# Reading a nanobody interface with a DUF2789 protein, replacement by replacement

A phenylalanine on a helix marked the middle of this site, with alanines on one side and a glutamine, a tryptophan and several acidic residues nearby. The target was a DUF2789 domain-containing protein from Gammaproteobacteria, and the binder was a 115-residue nanobody.

Target sequence: METSAHDLNALFAQLGLDNSDDAIEAFLKKQPRLSQVTLLHEASLWTPAQAAFLKEAVEDDADWVDAVNHLDTLMRK

Starting nanobody: QVQLQESGGGLVQAGGSLRLSCAVSGISVSSYRMYWYRQAPGKQRELVAIITRKGRIGYADSAKGRFTISRDNTKNTVYLQMDNLKPEDTAVYYCNAEKSRSDYWGQGTQVTVSS

Structure prediction before any mutation:
Amino acid sequence: METSAHDLNALFAQLGLDNSDDAIEAFLKKQPRLSQVTLLHEASLWTPAQAAFLKEAVEDDADWVDAVNHLDTLMRK
Amino acid sequence: QVQLQESGGGLVQAGGSLRLSCAVSGISVSSYRMYWYRQAPGKQRELVAIITRKGRIGYADSAKGRFTISRDNTKNTVYLQMDNLKPEDTAVYYCNAEKSRSDYWGQGTQVTVSS
């Protein structure tokens, strides 16, 4: 049963983004690093729809929280 | 058995309006994040609108000020009101219900906006 290796792919699909490994890598390289004080869902790159999903997922959805935290880490490196 | 059935699509002239409905059975729309996505031929599926379980609402930038998502818990139905339609809004529109990475999709409804 596939689980953690596809968590980021599933997250990008829900956000309405190209979720191939190559597309995710390109997305991460394209973005400036988030400041330490900027919450992930508050980043200006998200549409309001994407931000609403990310905020609720990290606050209230244990099954998404690991994927969202992984993205958060990658966007701050 | 969970079913999502979209309706309300069709052909409309630019500047016109359509109201899409997503009638849901087998789950409660209030217990799920409810999404509208759209996909035009040759394009990536786009997240158009969301209403979350806590009632947060958000839209794609392309939908700004023109689209309104709503939820009727009595009819177990989610709506997308689309006003001031443009040819670039032409796509198949999909309703999606998602909770804890468990999700259900409708079959889609075609919206075609002529210039």
């Amino acid at each position: 049963m596939e689980t953690s290796a596809h968590d980021l792919n599933a997250l990008f699909a829900q956000l309405g983004l190209d979720n191939s490994d190559d597309a995710i890598e390109a997305f991460l390289k394209k973005q400036p690093r988030l400041s330490q004080v900027t919450l992930l869902h508050e980043a200006s790159l998200w549409t309001p729809a994407q931000a609403a999903f990310l905020k609720e997922a990290v606050e209230d959805d244990a099954d998404w929280v690991d994927a969202v935290n992984h993205l958060d880490t990658l966007m701050r490196k | 058995q969970v079913q999502l059935q979209e309706s309300g699509g069709g052909l409309v002239q630019a500047g016109g309006s359509l109201r899409l409905s997503c009638a849901v059975s087998g789950i409660s729309v209030s217990s799920y994040r409810m999404y509208w996505y759209r996909q035009a031929p040759g394009k990536q599926r786009e997240l158009v609108a969301i209403i979350t379980r806590k009632g947060r609402i958000g839209y794609a930038d392309s939908a700004k000020g023109r689209f309104t998502i709503s939820r009727d818990n009595t009819k177990n139905t989610v709506y997308l009101q689309m006003d001031n339609l443009k040819p670039e809004d032409t796509a198949v529109y999909y309703c999606n219900a998602e909770k804890s990475r468990s999700d259900y999709w409708g079959q889609g409804t075609q919206v075609t906006v002529s210039s």

Nobody measured binding here; all structures and outcomes came from a structure prediction model. Numbering runs sequentially along each chain, not by an antibody scheme.

In the starting model, the binder's CDR1 lay against target Phe53, CDR2 followed the target from Ala49 to Asp61, and CDR3 reached target Gln14, Asp63 and Trp64. Framework residues also made contact. A script built each variant from the best design so far, which I'll call the template.

## 1. Y35T and G58D

Binder Tyr35 in CDR1 rested against target Gln14 and Phe53, while Gly58 in CDR2 only grazed target Pro48, Ala49 and Ala52. With these replacements made, the template remained the better predicted binder.

Thr35 had no lasting contact, Asp58 leaned on target Pro48, and binder Arg56 lost its salt bridges. Removing the aromatic ring and crowding position 58 were both plausible costs, which this variant could not separate.

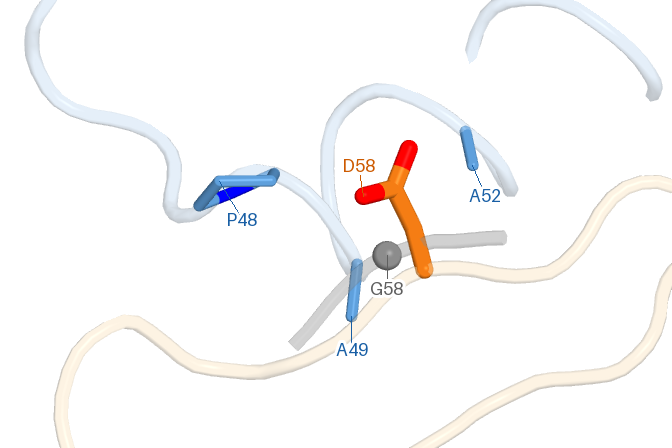
G58D is shown with the old residue in gray, the new one in orange, and target Pro48, Ala49 and Ala52 in blue. Dashes in these pictures mark polar contacts in a single prediction; the text goes by what most predictions agree on, which may be fewer bonds.

## 2. E98D

Binder Glu98 in CDR3 contacted target Gln14 and Trp64, hydrogen-bonded to the latter, and sat near the like charge of target Asp61. The predicted verdict on shortening it was unfavorable.

Asp98 kept the hydrogen bond but lost the packing, and binder Arg33 lost its salt bridge to target Glu56. In this loop, the shorter side chain apparently fell short of its partners.

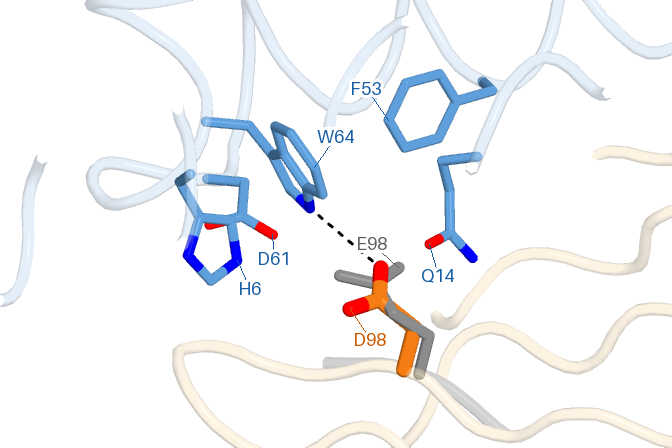
E98D is shown with target Gln14, Asp61 and Trp64.

## 3. D103N

Binder Asp103 in CDR3 lay just within reach of target Gln14. When asparagine was introduced, the complex was predicted to be about as tight as before, so the template stayed.

Asn103 hydrogen-bonded to target Gln14, and the backbone of binder Ser100 to target His6. Binder Arg101, however, let go of target Asp7 and Trp64, so gains and losses may have cancelled.

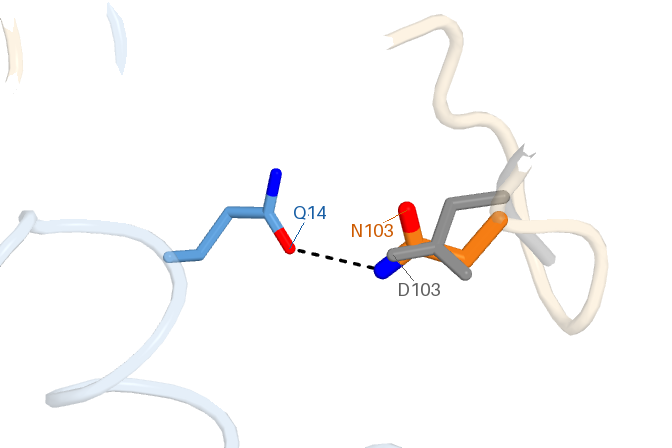
D103N is shown beside target Gln14.

## 4. I50T

Binder Ile50 in CDR2 nestled against target Ala49 and Phe53. On making it threonine, predicted binding went down sharply.

The model could no longer place the nanobody reliably. Threonine is branched like isoleucine but smaller and polar, so it probably covered this hydrophobic patch poorly.

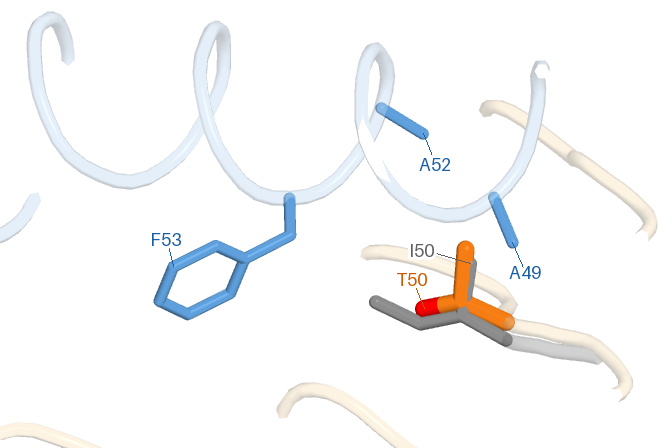
I50T is shown with target Ala49, Ala52 and Phe53.

## 5. G58S

This replacement added a small side chain where binder Gly58 skimmed target Pro48, Ala49 and Ala52. Predicted binding with G58S worsened greatly.

No trustworthy complex emerged. Glycine may have allowed a close approach to the helix, or a backbone shape that other residues adopt less easily.

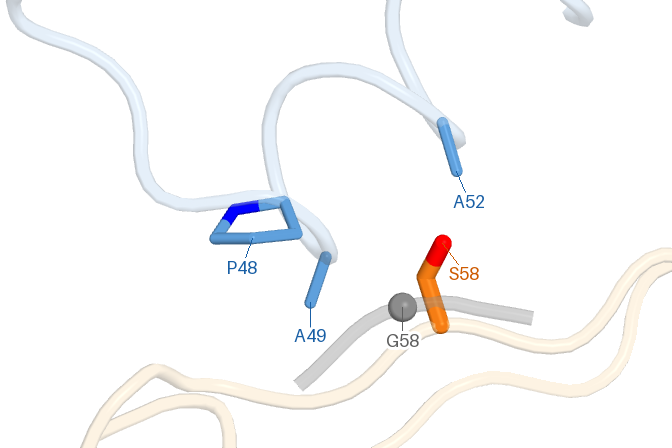
G58S is shown with target Pro48, Ala49 and Ala52.

## 6. T52D

Binder Thr52 in CDR2 sat against target Ala52 and Glu56 and hydrogen-bonded to that glutamate. The nanobody carrying T52D fell far below the template in predicted binding.

Its placement was too uncertain to read contacts from. The likely problem was exchanging a hydrogen-bond donor for a negative charge right beside a target carboxylate.

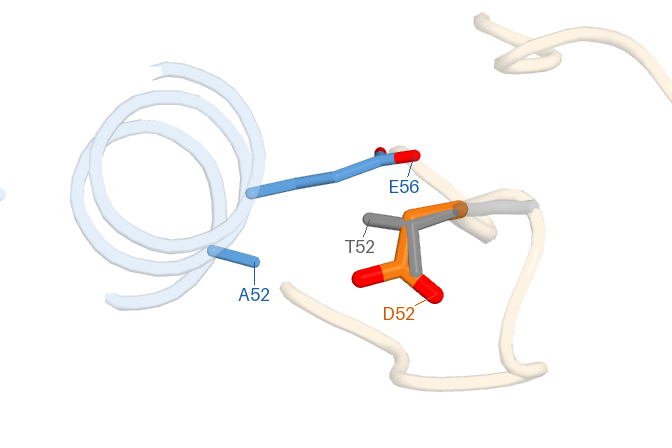
T52D is shown with target Ala52 and Glu56.

## 7. G58I

Here binder Gly58, at the edge of target Pro48, Ala49 and Ala52, became a bulky hydrophobic residue. With G58I in place, the template was by far the better predicted binder.

The model found no convincing arrangement. Serine, isoleucine and aspartate had all appeared in poorer variants, suggesting a need for glycine. Size alone did not explain why the aspartate-containing pair suffered less than serine.

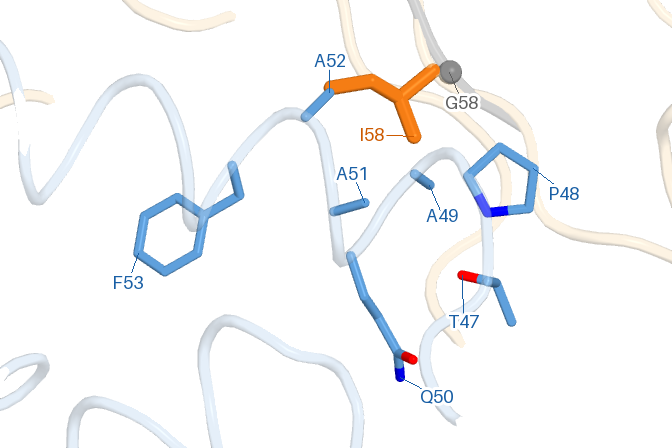
G58I is laid onto the earlier design's pose, with target residues Thr47 through Phe53.

## 8. K99W and D103N

In CDR3, binder Lys99 brushed target Asp61, and binder Asp103 brushed target Gln14. For this pair, the computed binding verdict was favorable, and it became the template.

Trp99 settled against target Asp61, and Asn103 hydrogen-bonded to target Gln14. The backbone of binder Ser100 again reached target His6, while binder Arg56 lost its salt bridges. Since D103N alone had been neutral, the gain probably came from tryptophan's broad surface, either by itself or together with Asn103.

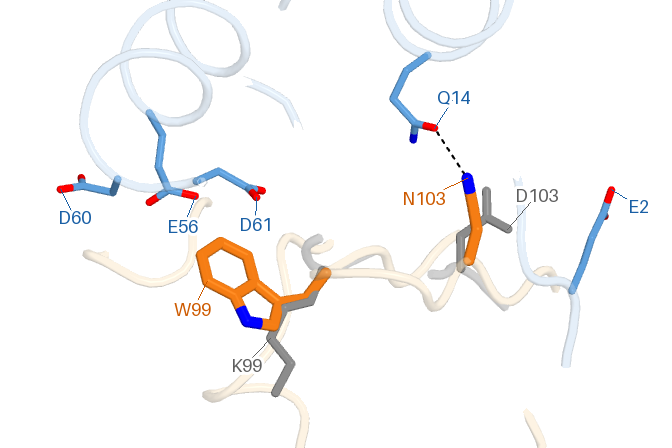
K99W and D103N are shown with target Gln14, Glu56, Asp60 and Asp61.

## 9. Y59Q

Binder Tyr59 in CDR2 made a backbone-to-backbone hydrogen bond with target Ala49. When glutamine was introduced, the predicted strength of the complex was essentially no different, and tyrosine stayed.

Gln59 made the same bond. A main-chain contact would be expected to depend little on the side chain.

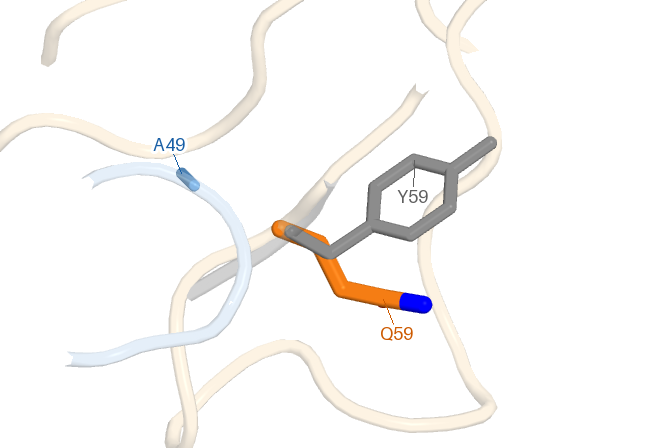
Y59Q is shown beside target Ala49.

## 10. R33A

Binder Arg33 in CDR1 lay across target Phe53 and Glu56 and formed salt bridges with target Glu56 and Asp61. On trimming it to alanine, predicted binding went down.

Ala33 made no persistent contact. Binder Arg56 regained a salt bridge to target Glu56 and binder Trp99 reached target Asp60, but these apparently could not replace a residue that supplied both packing and complementary charge.

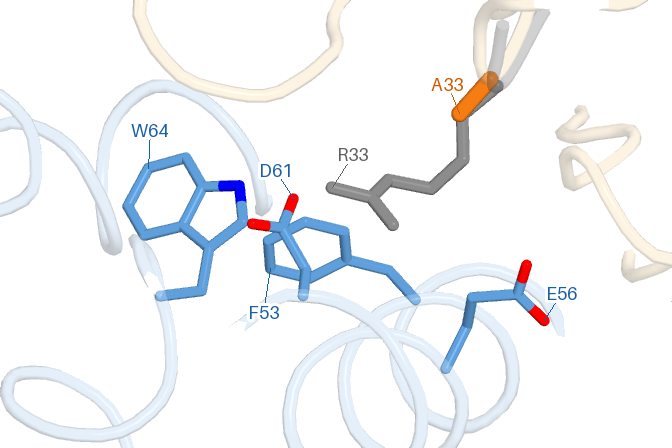
R33A is shown with target Phe53, Glu56, Asp61 and Trp64.

## 11. E98K and R101Y

Binder Glu98 still engaged target Gln14 and Trp64, whereas binder Arg101 now only skirted the target's N-terminal residues and Asp63. Modelled binding with these replacements worsened drastically.

The complex had no dependable geometry. Lysine might seem suited to nearby target Asp61, but it cannot accept a hydrogen bond from the indole of target Trp64. That was one possible cause, although R101Y could also have contributed.

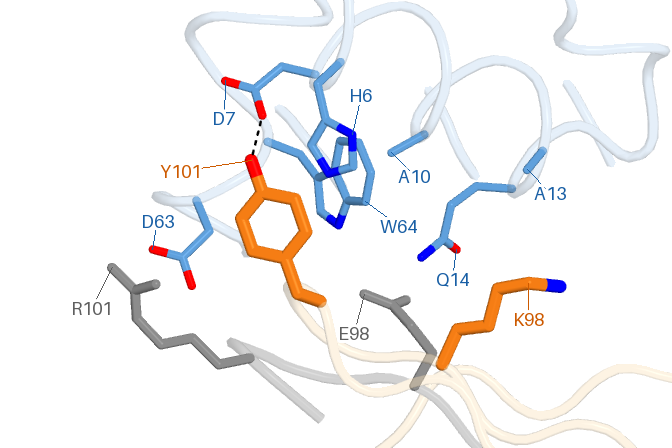
E98K and R101Y are shown with target His6, Asp7, Gln14, Asp63 and Trp64.

## 12. S102R

Binder Ser102 in CDR3 had only a glancing contact with target Met1. The nanobody carrying S102R roughly matched the template in predicted binding and was not kept.

Arg102 found no stable partner, and binder Thr52 slipped off target Ala52. Extra positive charge seemed to offer little without an acidic residue to pair with.

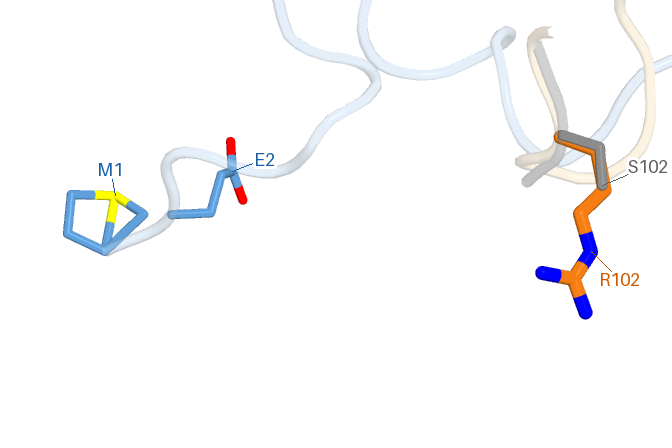
S102R is shown with target Met1 and Glu2.

## 13. R33P and Y35W

Binder Arg33 and Tyr35 both covered target Phe53, with the arginine also pairing with target Glu56 and Asp61 and the tyrosine touching target Gln14. Once these replacements went in, the template was predicted to be much the stronger binder.

No reliable binding mode remained. Proline removed the charge and restricted the backbone, while tryptophan may have been too large, so either could have been responsible.

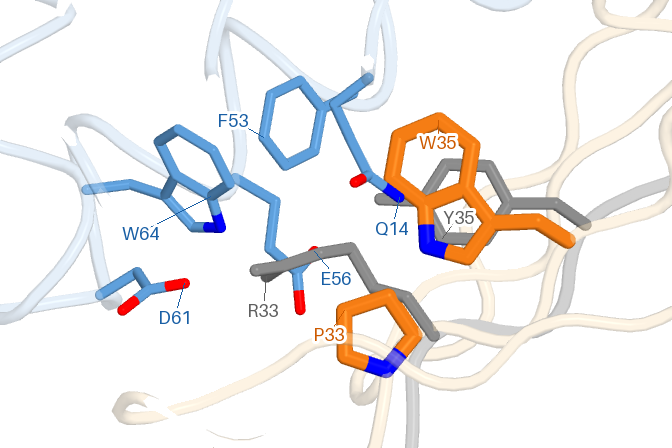
R33P and Y35W are shown with target Gln14, Phe53, Glu56 and Asp61.

## 14. E98D

Binder Glu98, still against target Gln14 and Trp64, was shortened as in variant 2, now on a template containing Trp99 and Asn103. The predicted verdict was favorable, and Asp98 joined the template.

This time aspartate kept the packing as well as the hydrogen bond to target Trp64, though it remained near target Asp61. Binder Trp99 spread onto target Glu56 and Asp60, and the backbone of binder Ser100 hydrogen-bonded to target Asp61. The shorter residue may have let the altered loop sit closer, which would explain opposite outcomes from the same replacement.

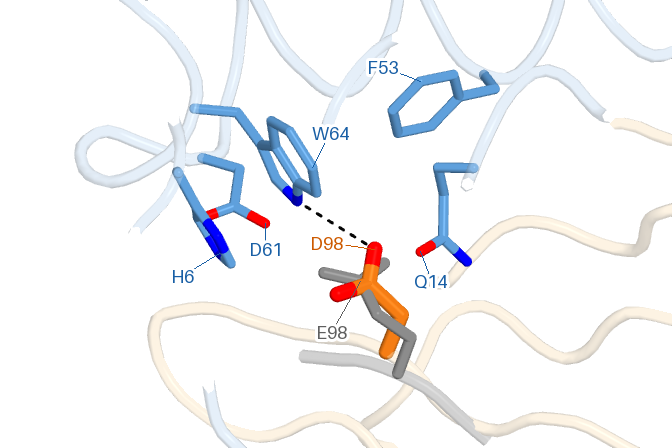
E98D is shown with target His6, Gln14, Phe53, Asp61 and Trp64.

## 15. T52R

Binder Thr52, tucked against target Ala52 and hydrogen-bonded to target Glu56, was replaced by a long, positive side chain. With that change made, computed binding went down steeply.

The model could not settle on a placement. Both charges had now fared badly here, suggesting that the position needed threonine's compact shape and neutral hydroxyl.

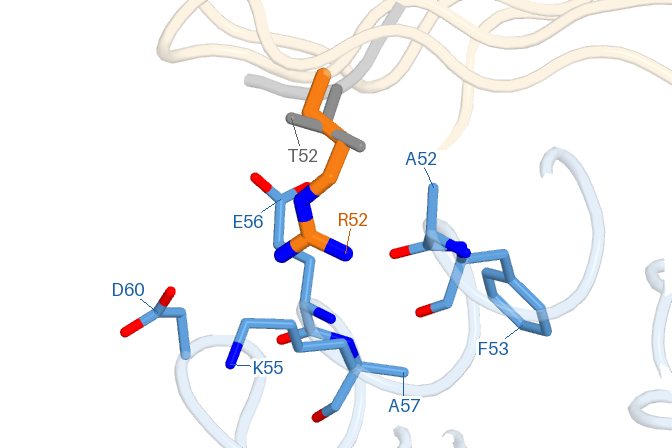
T52R is laid onto the earlier design's pose, with target Ala52, Lys55, Glu56 and Asp60.

## 16. R56E

Binder Arg56 in CDR2 pressed against target Lys55, putting like charges together, and had no salt bridge in this template. Predicted binding with R56E improved, and the replacement was kept.

The binder's new Glu56 formed a salt bridge with target Lys55 and rested on target Ala52. Turning local repulsion into attraction was the likely reason, even though the target as a whole was acidic.

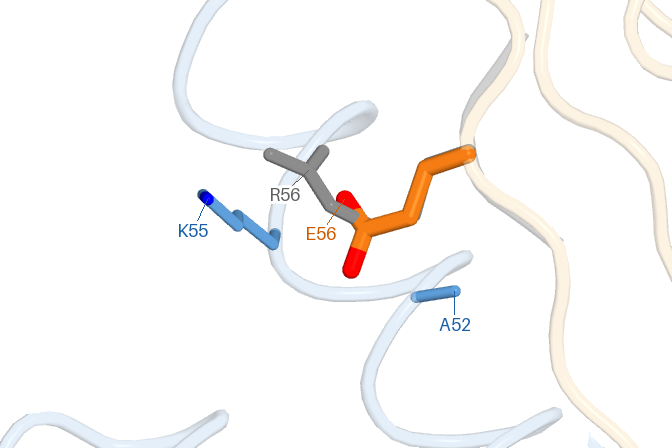
R56E is shown with target Ala52 and Lys55.

## The resulting design and what the target wants

The best design carried R56E, E98D, K99W and D103N, and was predicted to bind far better than the starting nanobody.

Final sequence: QVQLQESGGGLVQAGGSLRLSCAVSGISVSSYRMYWYRQAPGKQRELVAIITRKGEIGYADSAKGRFTISRDNTKNTVYLQMDNLKPEDTAVYYCNADWSRSNYWGQGTQVTVSS

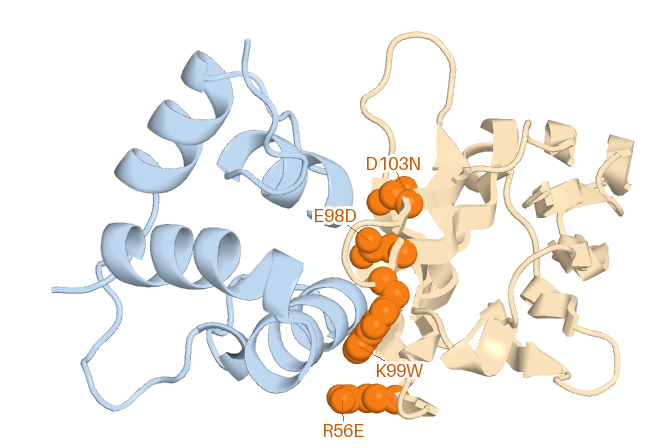
The whole final complex is shown with the target in pale blue, the binder in pale orange, and the side chains that differ from the start as orange spheres.

The predictions favored covering target Ala49 and Phe53 with a hydrophobic Ile50 from the binder, supported by Arg33, which also paired with target Glu56 and Asp61. Binder Tyr35 probably belonged to this core too, although it was never replaced alone. Along the helix, the preferred binder residues were a small hydrogen-bonding threonine at 52, an acid at 56 facing target Lys55, and glycine at 58.

In CDR3, the predictions favored Trp99 lying over the target's acidic patch, with Asp98 accepting a hydrogen bond from target Trp64. Aspartate beat glutamate there only once Trp99 and Asn103 were present. Target Gln14 was held by polar side chains from binder Tyr35, Tyr37, Asn96 and Asn103, while binder positions 59 and 102 tolerated the replacements tried.

The predictions argued against threonine at binder position 50, either charge at 52, a side chain at 58, and removing Arg33. They favored choosing each charge to suit its immediate neighbor on the target, whatever the target's net charge.